# Recognition of a RelE toxin by a helical minibinder

The surface to be covered is a patch of β-strands, edged by helices and loops, where hydrophobic and aromatic side chains lie among lysines and arginines. It belongs to the addiction module toxin RelE from Verrucomicrobiota, and the binder is a 63-residue miniprotein. All structures here are computed, so every effect on binding is a prediction rather than a measurement.

Target sequence: MRLTPAPDRHNLCRVRVIKEKFLREAAPAKSKAGKWLLTWIAVVKNADWRSIRDVRATYPSADPVKVASGRMVTIFNVCGNDFRLITAIHYDKQRLYTLRFMTHADYSKNDWKKEL

Starting binder: SEEEIKAREAEFIKILEERGVKNPEETLEKKKKQFESPQEFVDNEEAVLYEVDMILAAKKKNQ

Predicted structure:
Amino acid sequence: MRLTPAPDRHNLCRVRVIKEKFLREAAPAKSKAGKWLLTWIAVVKNADWRSIRDVRATYPSADPVKVASGRMVTIFNVCGNDFRLITAIHYDKQRLYTLRFMTHADYSKNDWKKEL
Amino acid sequence: SEEEIKAREAEFIKILEERGVKNPEETLEKKKKQFESPQEFVDNEEAVLYEVDMILAAKKKNQ
Repeated sequence: MRLTPAPDRHNLCRVRVIKEKFLREAAPAKSKAGKWLLTWIAVVKNADWRSIRDVRATYPSADPVKVASGRMVTIFNVCGNDFRLITAIHYDKQRLYTLRFMTHADYSKNDWKKEL
Repeated sequence: SEEEIKAREAEFIKILEERGVKNPEETLEKKKKQFESPQEFVDNEEAVLYEVDMILAAKKKNQ
């Protein structure tokens, strides 16, 4: 029961972003999207997100969506409406998994929603 | 260590086989490329399995 370290309310409650390399390959750092994502990563790593309400306090357009697996994903608008970043956020673990990154056009096709 | 990493990867392949993944070795190699190093991959195996389980569950819904 106590094998999991108790979170430090000031430091251990920060979200960890998993698979950052995925984002760098999907949006090179020199691109507009890549620069936006680098800032996004820094913001997330300093966040204490306990629910979608906390996420939306920082990113008002964040969209929680139920996908084909029955699980919830959270979608961020990248560079305004140019791209969508699809994530799974485990609030109790303070971990964010990067799942998909795509243009708004591809996002609107909903193929990703049927795959997840 | 390298031995521990390889052992964890071999166990991951067995887990993929148990979940019904058709090409578990190919899947492992694709997922490993999403990380900076083999150590980062093994440290985050649960995230990889979470995504795999989503995809498998979605396939069942689409049958």

The binder's third helix lies across the strands, while the end of its second helix and the following loop meet target residues I18 to R24. Each trial makes swaps in the binder and is compared with the baseline, the best design so far.

## Trial 1: F35W + E36L + A47E

The calculation strongly disfavors F35W + E36L + A47E. In the baseline, binder F35 rests against target I18 and K19, E36 forms a salt bridge with target R24, and A47 meets target Y97. The variant cannot be placed reliably. Added bulk or the loss of the charge pair could be responsible.

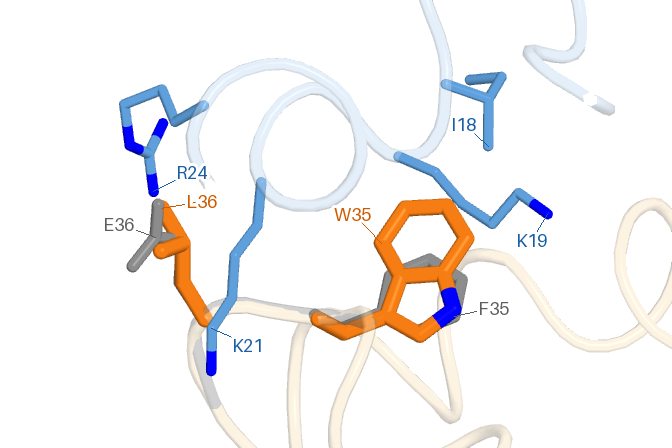
F35W and E36L, laid onto the earlier pose near target I18, K19, K21 and R24, with old side chains gray, new ones orange and target residues blue. The close-ups each come from a single predicted structure, whose polar contacts are dashed; the discussion ignores those that don't recur across predictions.

## Trial 2: K33Q + A57F + N62E

K33Q + A57F + N62E is heavily disfavored, and its position on the target is uncertain. Binder K33 hydrogen-bonds to target K21 through its backbone, which glutamine could also do. Phenylalanine may crowd target S69, which A57 touches, and glutamate cannot donate a hydrogen bond to the target's K114 backbone as N62 can.

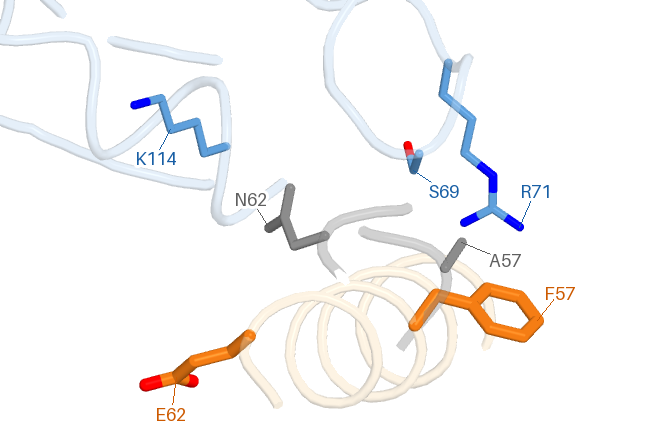
A57F and N62E with target S69, R71 and K114.

## Trial 3: F35Y + A47V + A58D

With F35Y + A47V + A58D, the calculation again turns sharply against the variant, and no dependable complex emerges. Binder A58 nestles among target A68, E115 and L116, where aspartate would bring like charges together. That is a plausible cost, though the other swaps also enlarge interface residues.

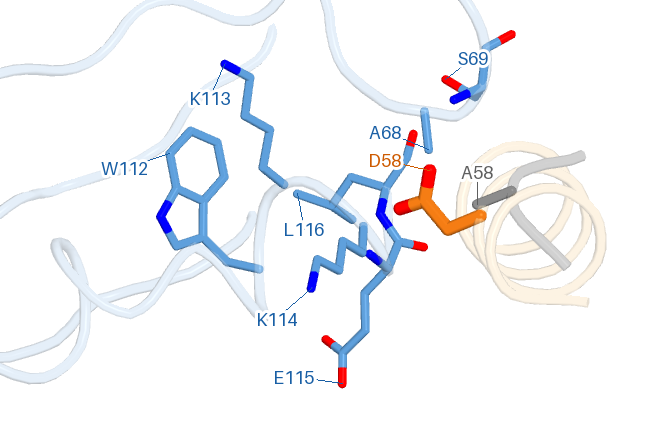
A58D laid onto the earlier pose near target A68, E115 and L116.

## Trial 4: A47E

A47E alone is strongly disfavored and leaves the binding mode unresolved. The binder's alanine lies directly against target Y97, so the long glutamate side chain may not fit. This swap could by itself account for trial 1.

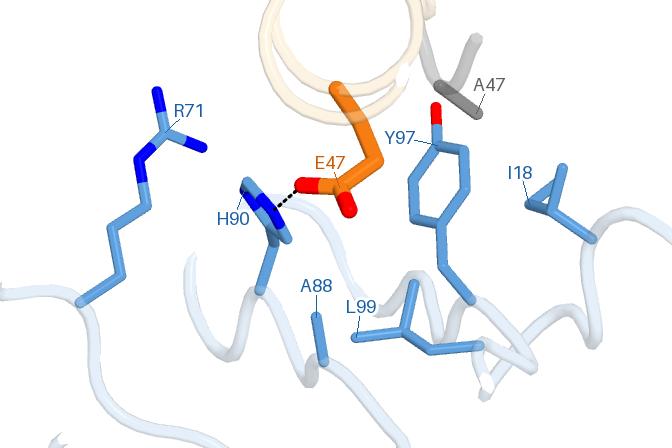
A47E with target I18, H90, Y97 and L99.

## Trial 5: E51L

The calculation disfavors E51L by a wide margin, yielding no trustworthy placement. Binder E51 forms salt bridges with target K19 and R100 while touching L99. Leucine could keep the nonpolar contact but cannot pair with either charge, which suggests that the carboxylate matters.

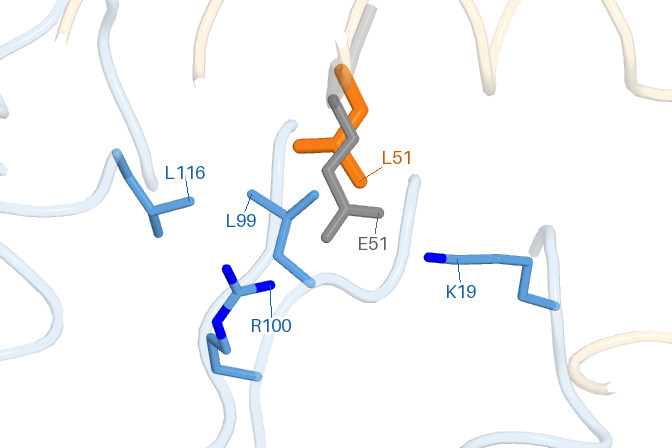
E51L laid onto the earlier pose near target K19, L99 and R100.

## Trial 6: A47I

A47I is also strongly disfavored, with no well-defined complex. A hydrophobic residue might seem a natural partner for target Y97, but isoleucine is bulky and branches close to the backbone. Shape probably limits this position more than hydrophobicity does.

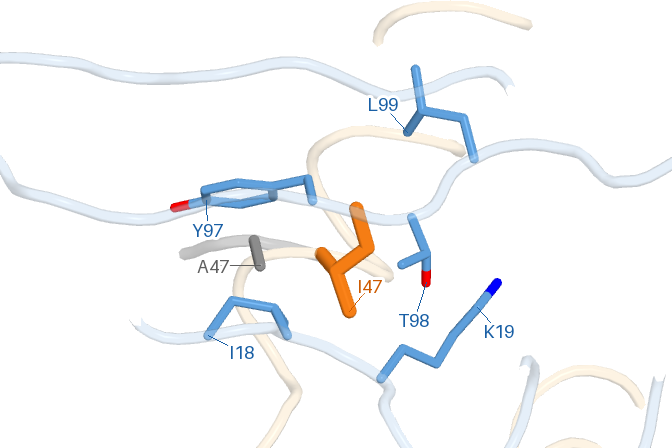
A47I with target I18, Y97 and L99.

## Trial 7: E46D + Y50L + E51W

For E46D + Y50L + E51W the result is heavily disfavored, and the docking is unreliable. Shortening binder E46 may weaken its salt bridge with target K93. Leucine replaces the Y50 ring that spans target R71, A88, H90 and Y97, and tryptophan removes the charge at 51. Their separate costs are unknown.

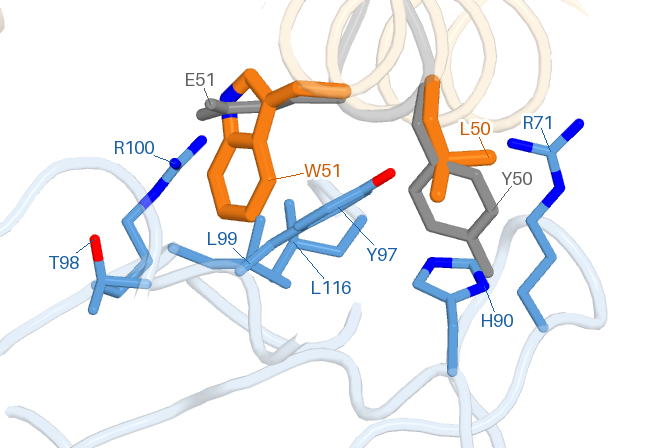
Y50L and E51W laid onto the earlier pose near target R71, H90, Y97 and R100.

## Trial 8: F35V

The single swap F35V is sharply disfavored, and the model no longer settles on a complex. Valine probably lacks the reach with which the binder's phenylalanine covers target I18 and K19.

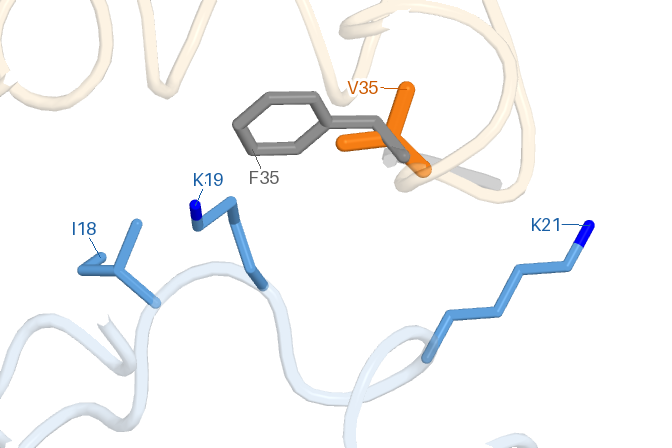
F35V with target I18, K19 and K21.

## Trial 9: K31Y

The calculation favors K31Y, which becomes the baseline. Binder K31, in the second helix, has no lasting contact with the target, and tyrosine only grazes target K19. So light a contact hardly explains the gain. Removing a positive charge near a basic surface may help, as may better packing within the binder.

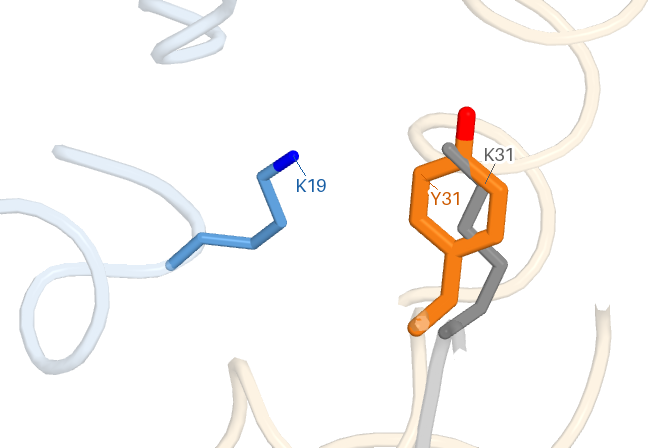
K31Y beside target K19.

## Trial 10: K61A

K61A makes essentially no difference to the calculation, so the baseline stands. Lysine and alanine both just brush target A68, suggesting that the long side chain contributes little at this end of the third helix.

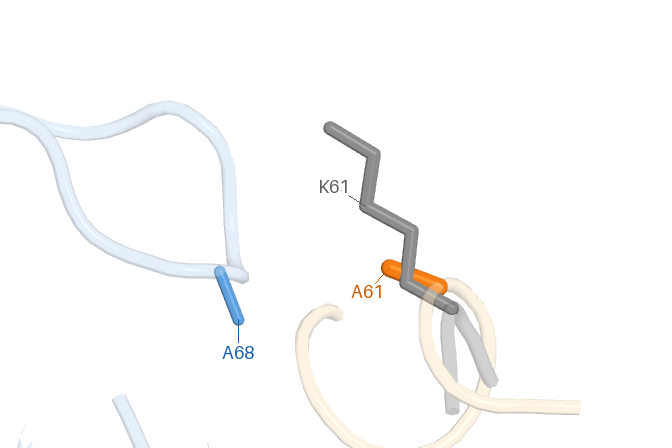
K61A beside target A68.

## Trial 11: E36K + E51D + A58L

E36K + E51D + A58L is strongly disfavored and cannot be positioned with confidence. Lysine at 36 would face target R24 with a like charge. Aspartate at 51 keeps its charge but may fall short of target K19 and R100, and leucine may overfill the space beside target L116.

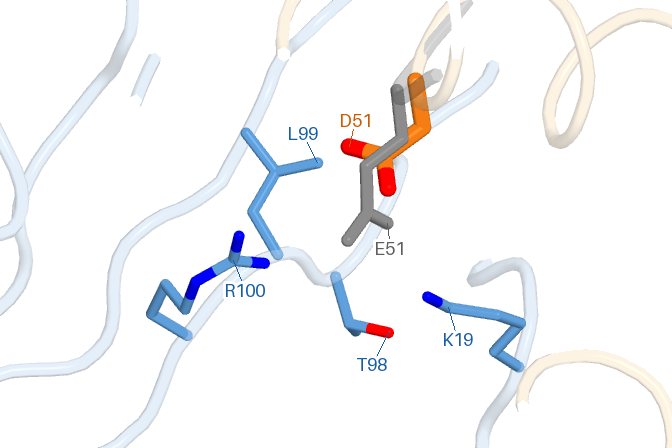
E51D laid onto the earlier pose near target K19, L99 and R100.

## Trial 12: I55M

The calculation comes down heavily against I55M, leaving the binding geometry in doubt. Binder I55 only skims target R100, E115 and L116, so its contacts do not explain an effect this large.

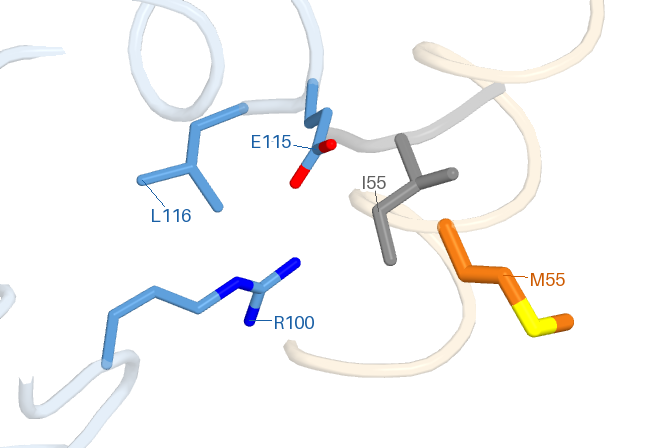
I55M with target R100, E115 and L116.

## Trial 13: V21A + N44Y + Y50F

V21A + N44Y + Y50F is greatly disfavored, with no secure placement. Binder V21 makes no persistent target contact, though trimming it could loosen the fold. Tyrosine at 44 adds bulk against target I18, while phenylalanine at 50 keeps the ring and loses the hydroxyl. No single cause can be picked out.

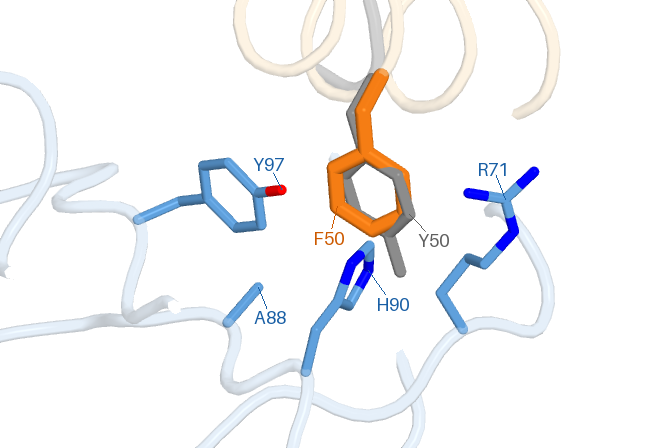
Y50F with target R71, A88, H90 and Y97.

## Trial 14: Q34D + E40D + N44M

The calculation strongly disfavors Q34D + E40D + N44M, although a complex is still modeled. Binder D34 touches target K19 and F22 but lacks glutamine's hydrogen bond to K19. Position 40 loses a faint contact with K19, and position 44 leaves target I18.

Elsewhere, binder Y31 settles against K19 and binder D43 gains contact with I18 and a salt bridge to target R16, while binder E51 leaves target L99. The new contacts apparently fail to repay the losses.

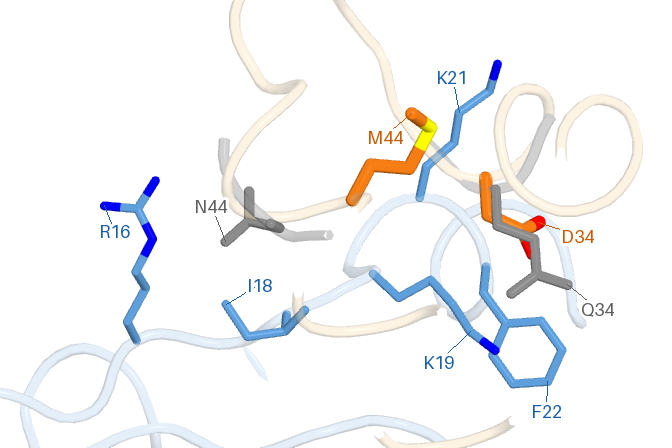
Q34D and N44M with target R16, I18, K19 and F22.

## Trial 15: F41L + A47D + K61A

F41L + A47D + K61A is favored by the calculation and joins K31Y in the baseline. Binder D47 retains the contact with target Y97, reaches I18 and forms a salt bridge with R95. Nearby, binder N44 gains a hydrogen bond to R95 and E51 gains one to Y97, while Y50 trades target Y97 for A88.

Aspartate is shorter than glutamate and lacks isoleucine's β-branch, so it may fit where they do not. A47D is the likeliest contributor, since position 41 stays clear of the target and K61A is neutral alone, but it is not tested separately.

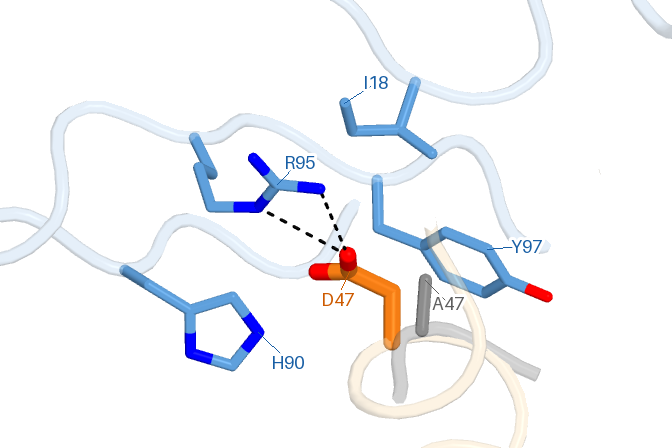
A47D with target I18, H90, R95 and Y97.

## Trial 16: D43A + D47E + E51L

D43A + D47E + E51L is heavily disfavored, and the predicted complex becomes unreliable. Binder D43 has only a glancing contact with target R95. The other swaps lengthen the acid that pairs with R95 and remove the one that pairs with K19 and R100. Both E47 and L51 are costly alone in earlier trials.

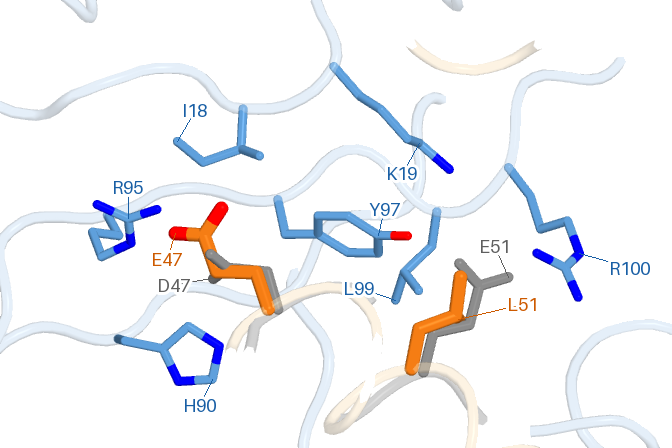
D47E and E51L laid onto the earlier pose near target K19, R95, Y97 and R100.

## What the target asks of a binder

The best design is that of trial 15, carrying K31Y + F41L + A47D + K61A. The calculation strongly favors it over the start and models its interface with confidence.

Final binder: SEEEIKAREAEFIKILEERGVKNPEETLEKYKKQFESPQELVDNEEDVLYEVDMILAAKKANQ

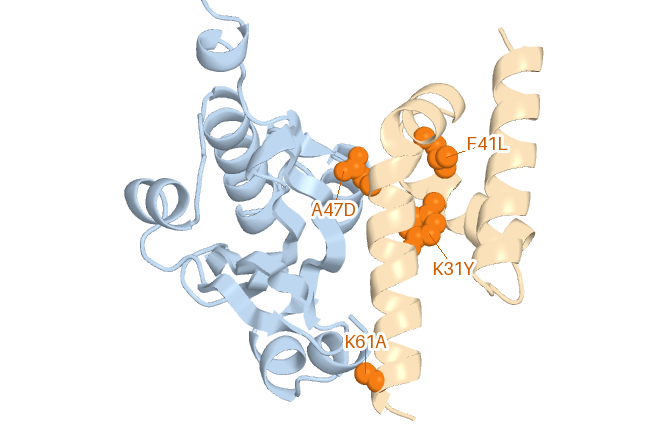
The final complex, with the target pale blue, the binder pale orange and side chains that differ from the start as orange spheres.

The predictions favor acids of suitable length opposite the target's basic residues: binder E51 for K19 and R100, D47 for R95, E46 for K93 and E36 for R24. Around them, binder F35 covers target I18 and K19, Y50 lies against R71, A88 and H90, and M54 meets L99 and L116. Binder Q34, N44 and N62 supply hydrogen bonds, and small alanines fit at 57 and 58. At the margin, tyrosine is preferred to lysine at 31, while 61 accepts lysine or alanine.

The clearest predicted costs, each shown by a single swap, come from glutamate or isoleucine at 47, leucine at 51, valine at 35 and methionine at 55. Preferences at the other interface positions rest on combined swaps or modeled contacts alone and are less certain.